The starting design was a 122-residue nanobody (VHH), modelled against a largely helical patch of a DUF2007 domain-containing protein from Cytophagales.

Target sequence: MENWIKIFEDASPVRAEIVKGVLESHGIGAVILDRKESAYKIHGYCEVMVQKENSSIATKIIQDEVTF

Starting nanobody: EVQLVESGGGLVQPGGSLTLSCAASGFTFSNYVFAWYRQAPGKKRELVAGILTKGLTFYADSVKGRFTISRDNAKNSVYLQMNSLRAEDTAVYYCAAAESSSYTRRDIKDYWGQGTLVTVSS

In silico complex, binder last:
Amino acid sequence: MENWIKIFEDASPVRAEIVKGVLESHGIGAVILDRKESAYKIHGYCEVMVQKENSSIATKIIQDEVTF
Amino acid sequence: EVQLVESGGGLVQPGGSLTLSCAASGFTFSNYVFAWYRQAPGKKRELVAGILTKGLTFYADSVKGRFTISRDNAKNSVYLQMNSLRAEDTAVYYCAAAESSSYTRRDIKDYWGQGTLVTVSS
Repeated sequence: MENWIKIFEDASPVRAEIVKGVLESHGIGAVILDRKESAYKIHGYCEVMVQKENSSIATKIIQDEVTF
Repeated sequence: EVQLVESGGGLVQPGGSLTLSCAASGFTFSNYVFAWYRQAPGKKRELVAGILTKGLTFYADSVKGRFTISRDNAKNSVYLQMNSLRAEDTAVYYCAAAESSSYTRRDIKDYWGQGTLVTVSS
């Protein structure tokens, strides 16, 4: 059974989308949970989700390549 | 005052080329990562390409091999070279910037330009 888990979160939607773009360039599917509702927008963060089976490789890609 | 100003949009025939520019001011340019987005009428805004401070670039599959993002820290500018343009590339293109340093969630703010229209039509 596949589960989605959070592997990255950031207050910047742009930085979250960059993480997603880097993962997808490596063939790893990612989804952004964008908290755009007024309550969540006040907190201002996005979550990048991957399938659990990809979490280790996704974390490594982020650590190695996503140097903001 | 932070500003991102896109330029270079216009009307071009399929197969043609355009170069978009994004002039940035009001922050230390080298501390920011940049991305180009586009939004076609009736569609969601999509990430097209990004460039990080150390030069890593990435592209949406739909533009890979045709578009090239670059940055010139000396000129405080980001570029998008668009080649082999297609009708489906028609959109308003936006430059976006995000801080590259260690984050605090309360202090992070993205910046956006006003957009430049690219129309690919016969």

Numbering runs sequentially along each chain, without an antibody scheme. The binder's CDR3 covered target S12, V14 and R15, while V33 of CDR1 lay against target I18 and F68. CDR2 met target I18, G21, V22, E65 and V66, and framework residues Y37 and L47 held target E17. All structures and binding effects here are model predictions, so experiments might show otherwise.

## Trial 1: L56E+E99A

L56E+E99A left the modelled interface about level, and the start remained the running best. Binder L56 had rested on target E65, whereas glutamate only grazed E65 and T67. Alanine kept position 99's hydrogen bond to target R15, which uses the binder's backbone.

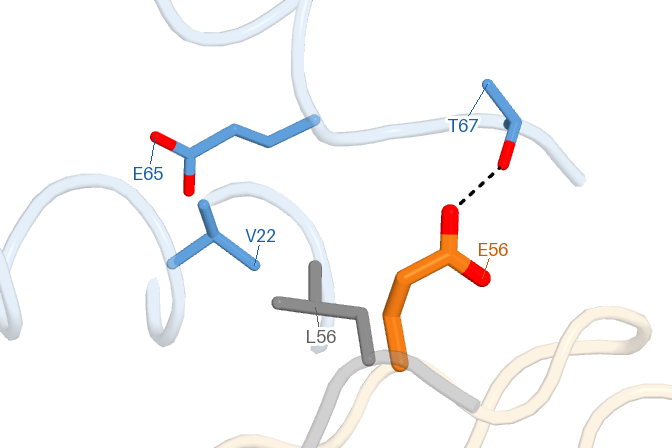
L56E near target V22, E65 and T67, with the old side chain gray, the new one orange and target residues blue. In every panel, a dashed line is a polar contact in that particular model; the text counts only contacts that most of the models share.

## Trial 2: S102R+R106Q

The calculation favored S102R+R106Q, which became the running best. Neither original residue had a steady target contact. Afterward, binder R102 brushed target R15, and Q106 stayed clear. So faint a contact does not explain the gain, and neither mutation can be credited alone.

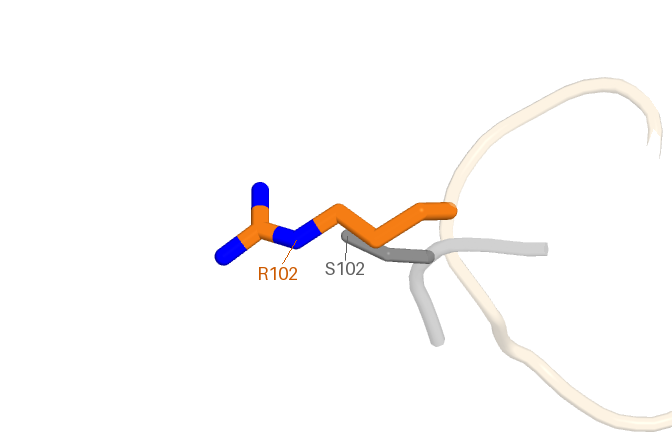
S102R, with no target residue close enough to be drawn.

## Trial 3: V33G

With V33G, the modelled interface deteriorated sharply, so valine stayed. It had bridged target I18 and F68, and the glycine variant could not be placed reliably on the target. Removing the side chain probably left a hydrophobic gap and may have loosened CDR1.

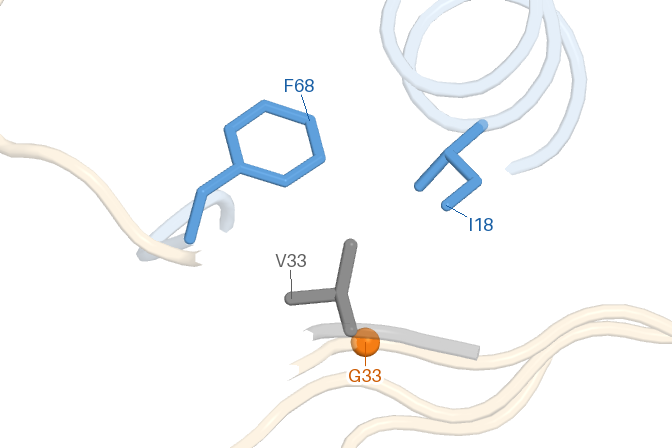
V33G beside target I18 and F68.

## Trial 4: L56E

L56E alone was strongly disfavored and was dropped. Leucine had lain against target E65, but glutamate gave no dependable binding pose. Repulsion between acidic side chains is plausible, yet the same mutation was tolerated in trial 1. Its cost apparently depended on the surrounding binder sequence, which differed at 99, 102 and 106.

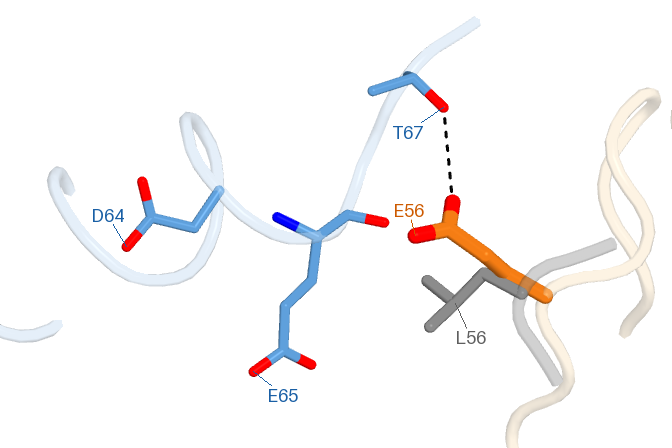
L56E with target D64, E65 and T67.

## Trial 5: Q106F+D110V

Q106F+D110V caused a large deterioration in the model and was set aside. The binder no longer had a convincing placement. Its Q106 had made no steady contact, but D110 had hydrogen-bonded to target S12 and the backbone of V14. Valine's side chain cannot form those bonds, making it the likelier cause.

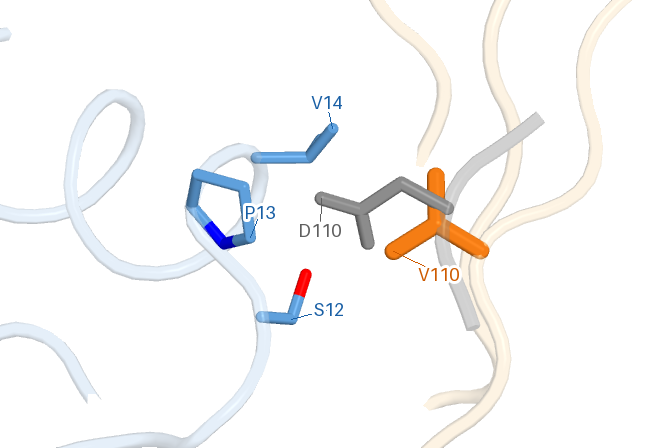
D110V next to target S12, P13 and V14.

## Trial 6: A96L+Y103E

The calculation heavily disfavored A96L+Y103E, leaving the running best in place. Leucine pressed on target V14, which alanine had only skimmed, and binder E103 lightly touched target R15. Meanwhile, binder W112 lost target V14, and binder I108 lost target S12. The bulkier leucine may have displaced its neighbors, though its effect was not isolated.

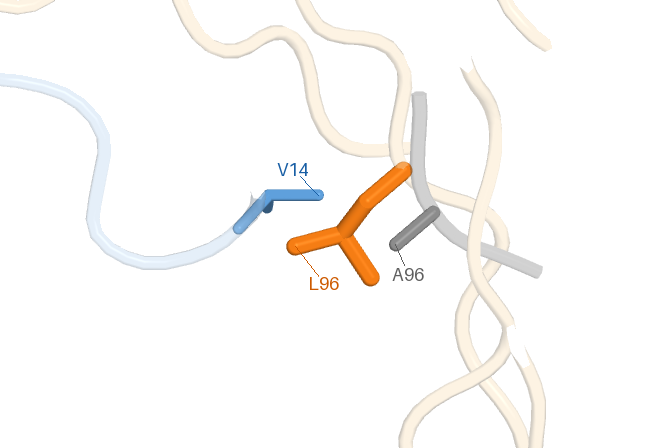
A96L beside target V14.

## Trial 7: S100W+T104R

Under S100W+T104R, the modelled interface deteriorated, and neither mutation was kept. Binder S100 had contacted target F68. Tryptophan also reached target R15, V66 and T67, bonding to the T67 backbone, while binder R104 grazed R15. However, binder V33 lost target F68, and binder S101 lost its backbone bond to R15. The new contacts apparently did not repay these losses.

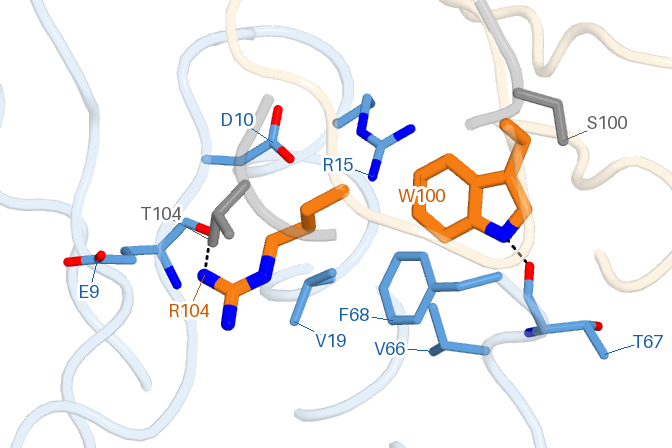
S100W+T104R among target residues including R15, V66, T67 and F68.

## Trial 8: A98E+I108S

A98E+I108S was strongly disfavored by the calculation and went no further. Binder A98 had nestled against target V14 and R15, and binder I108 against target S12. The variant's pose was too uncertain to interpret. Glutamate may have been too large or too polar for the alanine's site, while serine offered less packing surface than isoleucine.

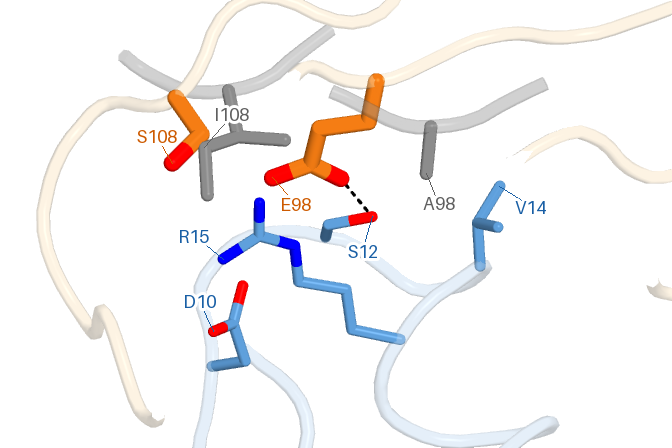
A98E+I108S with target D10, S12, V14 and R15.

## Trial 9: F58V

F58V improved the modelled interface and joined the running best. Phenylalanine had covered target I18, G21 and V22, whereas valine retained G21 and V22. A compact hydrophobic side chain may have let CDR2 settle more comfortably against this helix, even though it reached less of the surface itself.

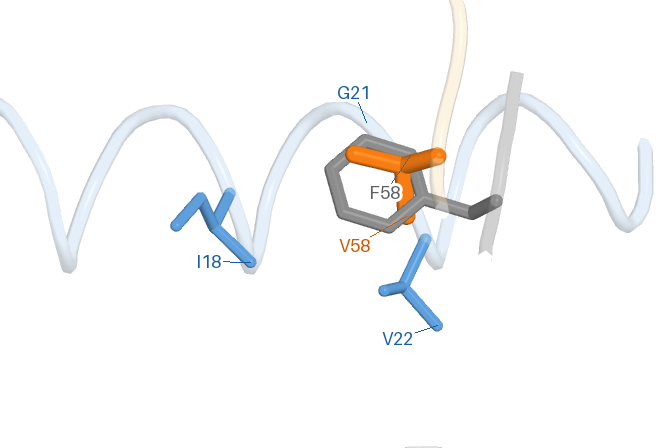
F58V against target I18, G21 and V22.

## Trial 10: L52M+V58H

After L52M+V58H, the modelled interface deteriorated greatly, and the pair was discarded. Methionine kept leucine's contacts with target V66 and F68 but lost I18. Histidine held target V22 while exchanging G21 for I18. Branched aliphatic side chains may fit this nonpolar patch better, although the two effects could not be separated.

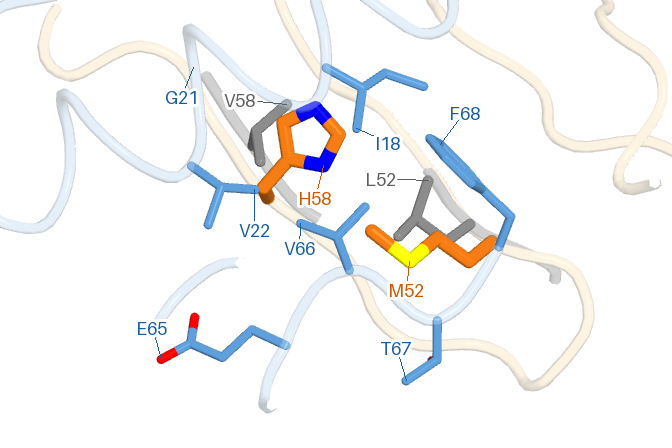
L52M+V58H near target residues including I18, G21, V22, V66 and F68.

## Trial 11: A98L+D110T

A98L+D110T was heavily disfavored, so the running best stood. Leucine preserved alanine's contacts with target V14 and R15. Threonine, however, only skimmed target S12 and V14, without aspartate's hydrogen bonds, and binder V33 lost target I18. Together with trials 5 and 8, this suggested a need for aspartate at 110, a small residue at 98, or both.

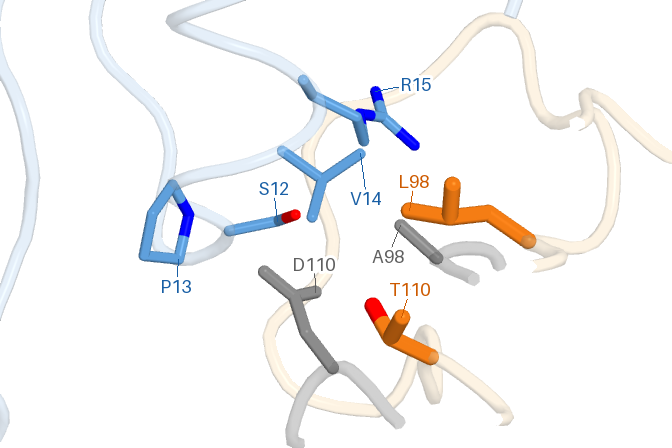
A98L+D110T beside target S12, P13, V14 and R15.

## Trial 12: Q106S

Q106S made little difference to the calculation, and glutamine was retained. Binder Q106 by now brushed target H43, and serine sat more firmly against it. This peripheral contact seemed to contribute little.

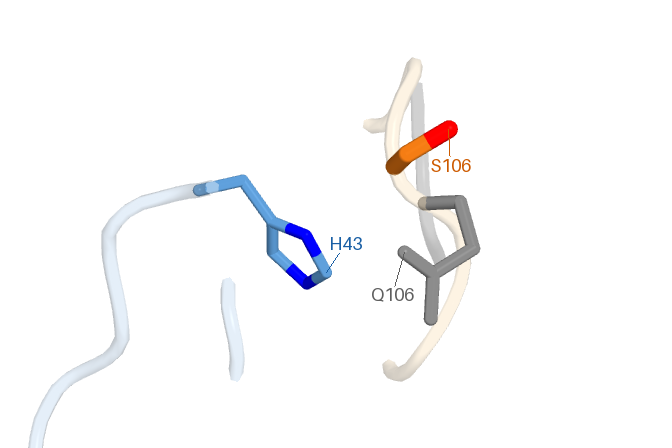
Q106S next to target H43.

## Trial 13: K54D+Y103V

With K54D+Y103V, the modelled interface improved, giving a new running best. Aspartate touched target T67 less than lysine had, and binder position 103 had no steady contact before or after. Elsewhere, binder T53 gained a hydrogen bond to T67, and binder S100 bonded to both its side chain and backbone, although binder L52 lost target F68. The benefit was probably indirect and cannot be assigned to either mutation.

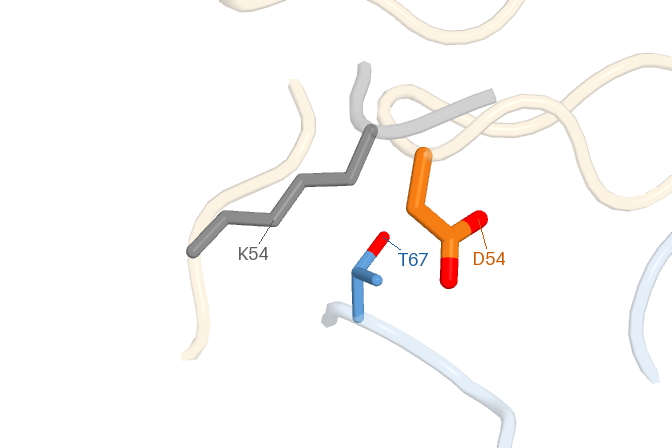
K54D beside target T67.

## Trial 14: L56I+E99P

L56I+E99P was neither favored nor disfavored, and it was not carried forward. Isoleucine lay against target E65 as leucine had, though binder R102 lost contact with target T67. Proline, like alanine earlier, preserved the backbone bond to target R15, suggesting that the side chain at 99 mattered little.

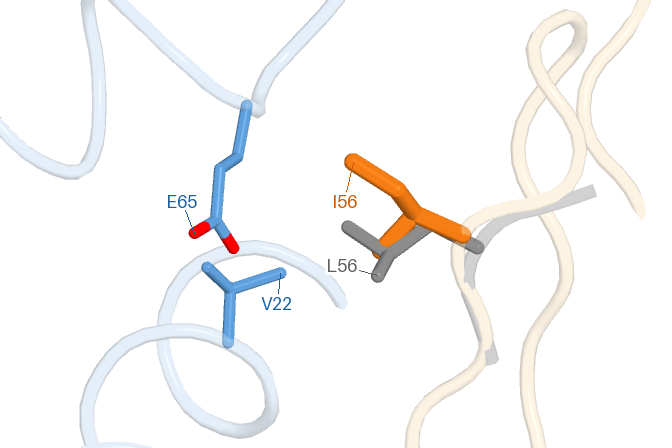
L56I near target V22 and E65.

## Trial 15: S100L+D107Y

S100L+D107Y made the modelled interface deteriorate steeply and was rejected. Leucine met target F68 but gave up serine's bonds to T67, while tyrosine added a contact with target S12. Binder T53, S101 and R102 also lost their hydrogen bonds to target T67, R15 and V66, respectively. As in trial 7, bulk at 100 may have disturbed the surrounding polar network.

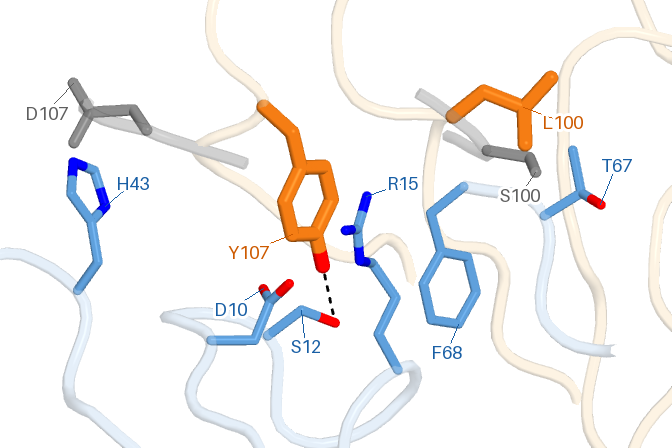
S100L+D107Y among target residues including S12, R15, T67 and F68.

## Trial 16: I108V

The modelled interface held steady with I108V, and the running best kept isoleucine. The shorter side chain contacted target S12 instead of R15, and binder L52 lost target V66. Either branched hydrophobic residue appeared acceptable here.

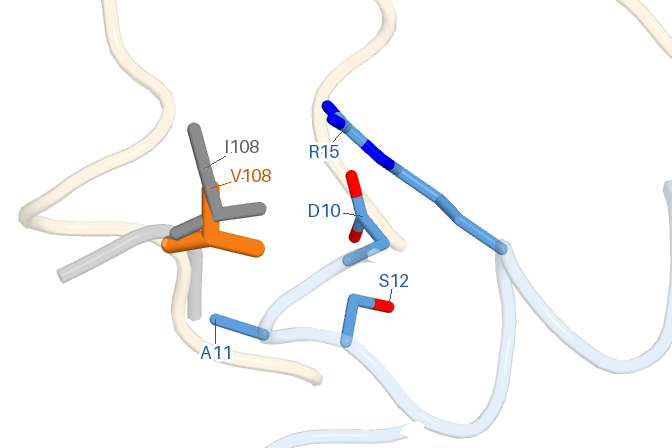
I108V with target D10, A11, S12 and R15.

## The overall best and the target's preferences

The best design came from trial 13 and carried K54D+F58V+S102R+Y103V+R106Q. The calculation strongly favored it over the start and predicted its interface with confidence.

Final nanobody: EVQLVESGGGLVQPGGSLTLSCAASGFTFSNYVFAWYRQAPGKKRELVAGILTDGLTVYADSVKGRFTISRDNAKNSVYLQMNSLRAEDTAVYYCAAAESSRVTRQDIKDYWGQGTLVTVSS

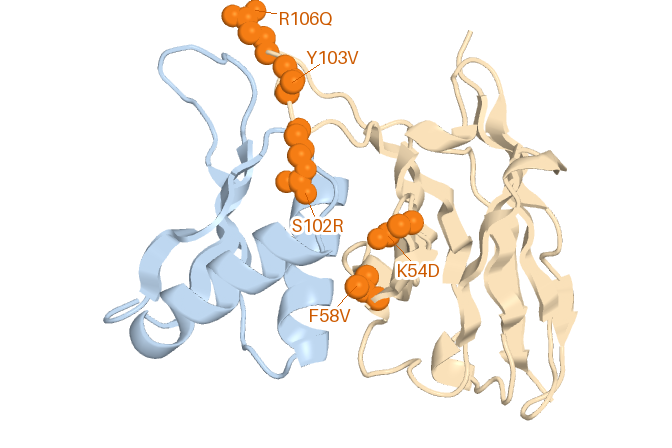
The whole final complex, with the target pale blue, the binder pale orange and side chains that differ from the start as orange spheres.

The predictions favored a binder that covered the target's nonpolar surface with modest aliphatic side chains: V33 on target I18 and F68, L52 on target I18 and V66, and V58 on target G21 and V22. Around target V14, they favored small alanines at binder 96 and 98 alongside W112. Leucine or isoleucine suited binder position 56.

Hydrogen bonds completed the preferred interface. Binder D110 engaged target S12 and V14, binder Y37 held target E17, and binder T53 and S100 shared target T67. The binder backbone at 99 and 101 bonded to target R15, and binder R102 to the backbone of target V66.

The calculation argued most directly against glycine at binder 33 and, depending on background, glutamate at 56. Larger residues at 96, 98 or 100, replacement of D110, and L52M+V58H also looked worth avoiding, though that evidence came only from paired mutations.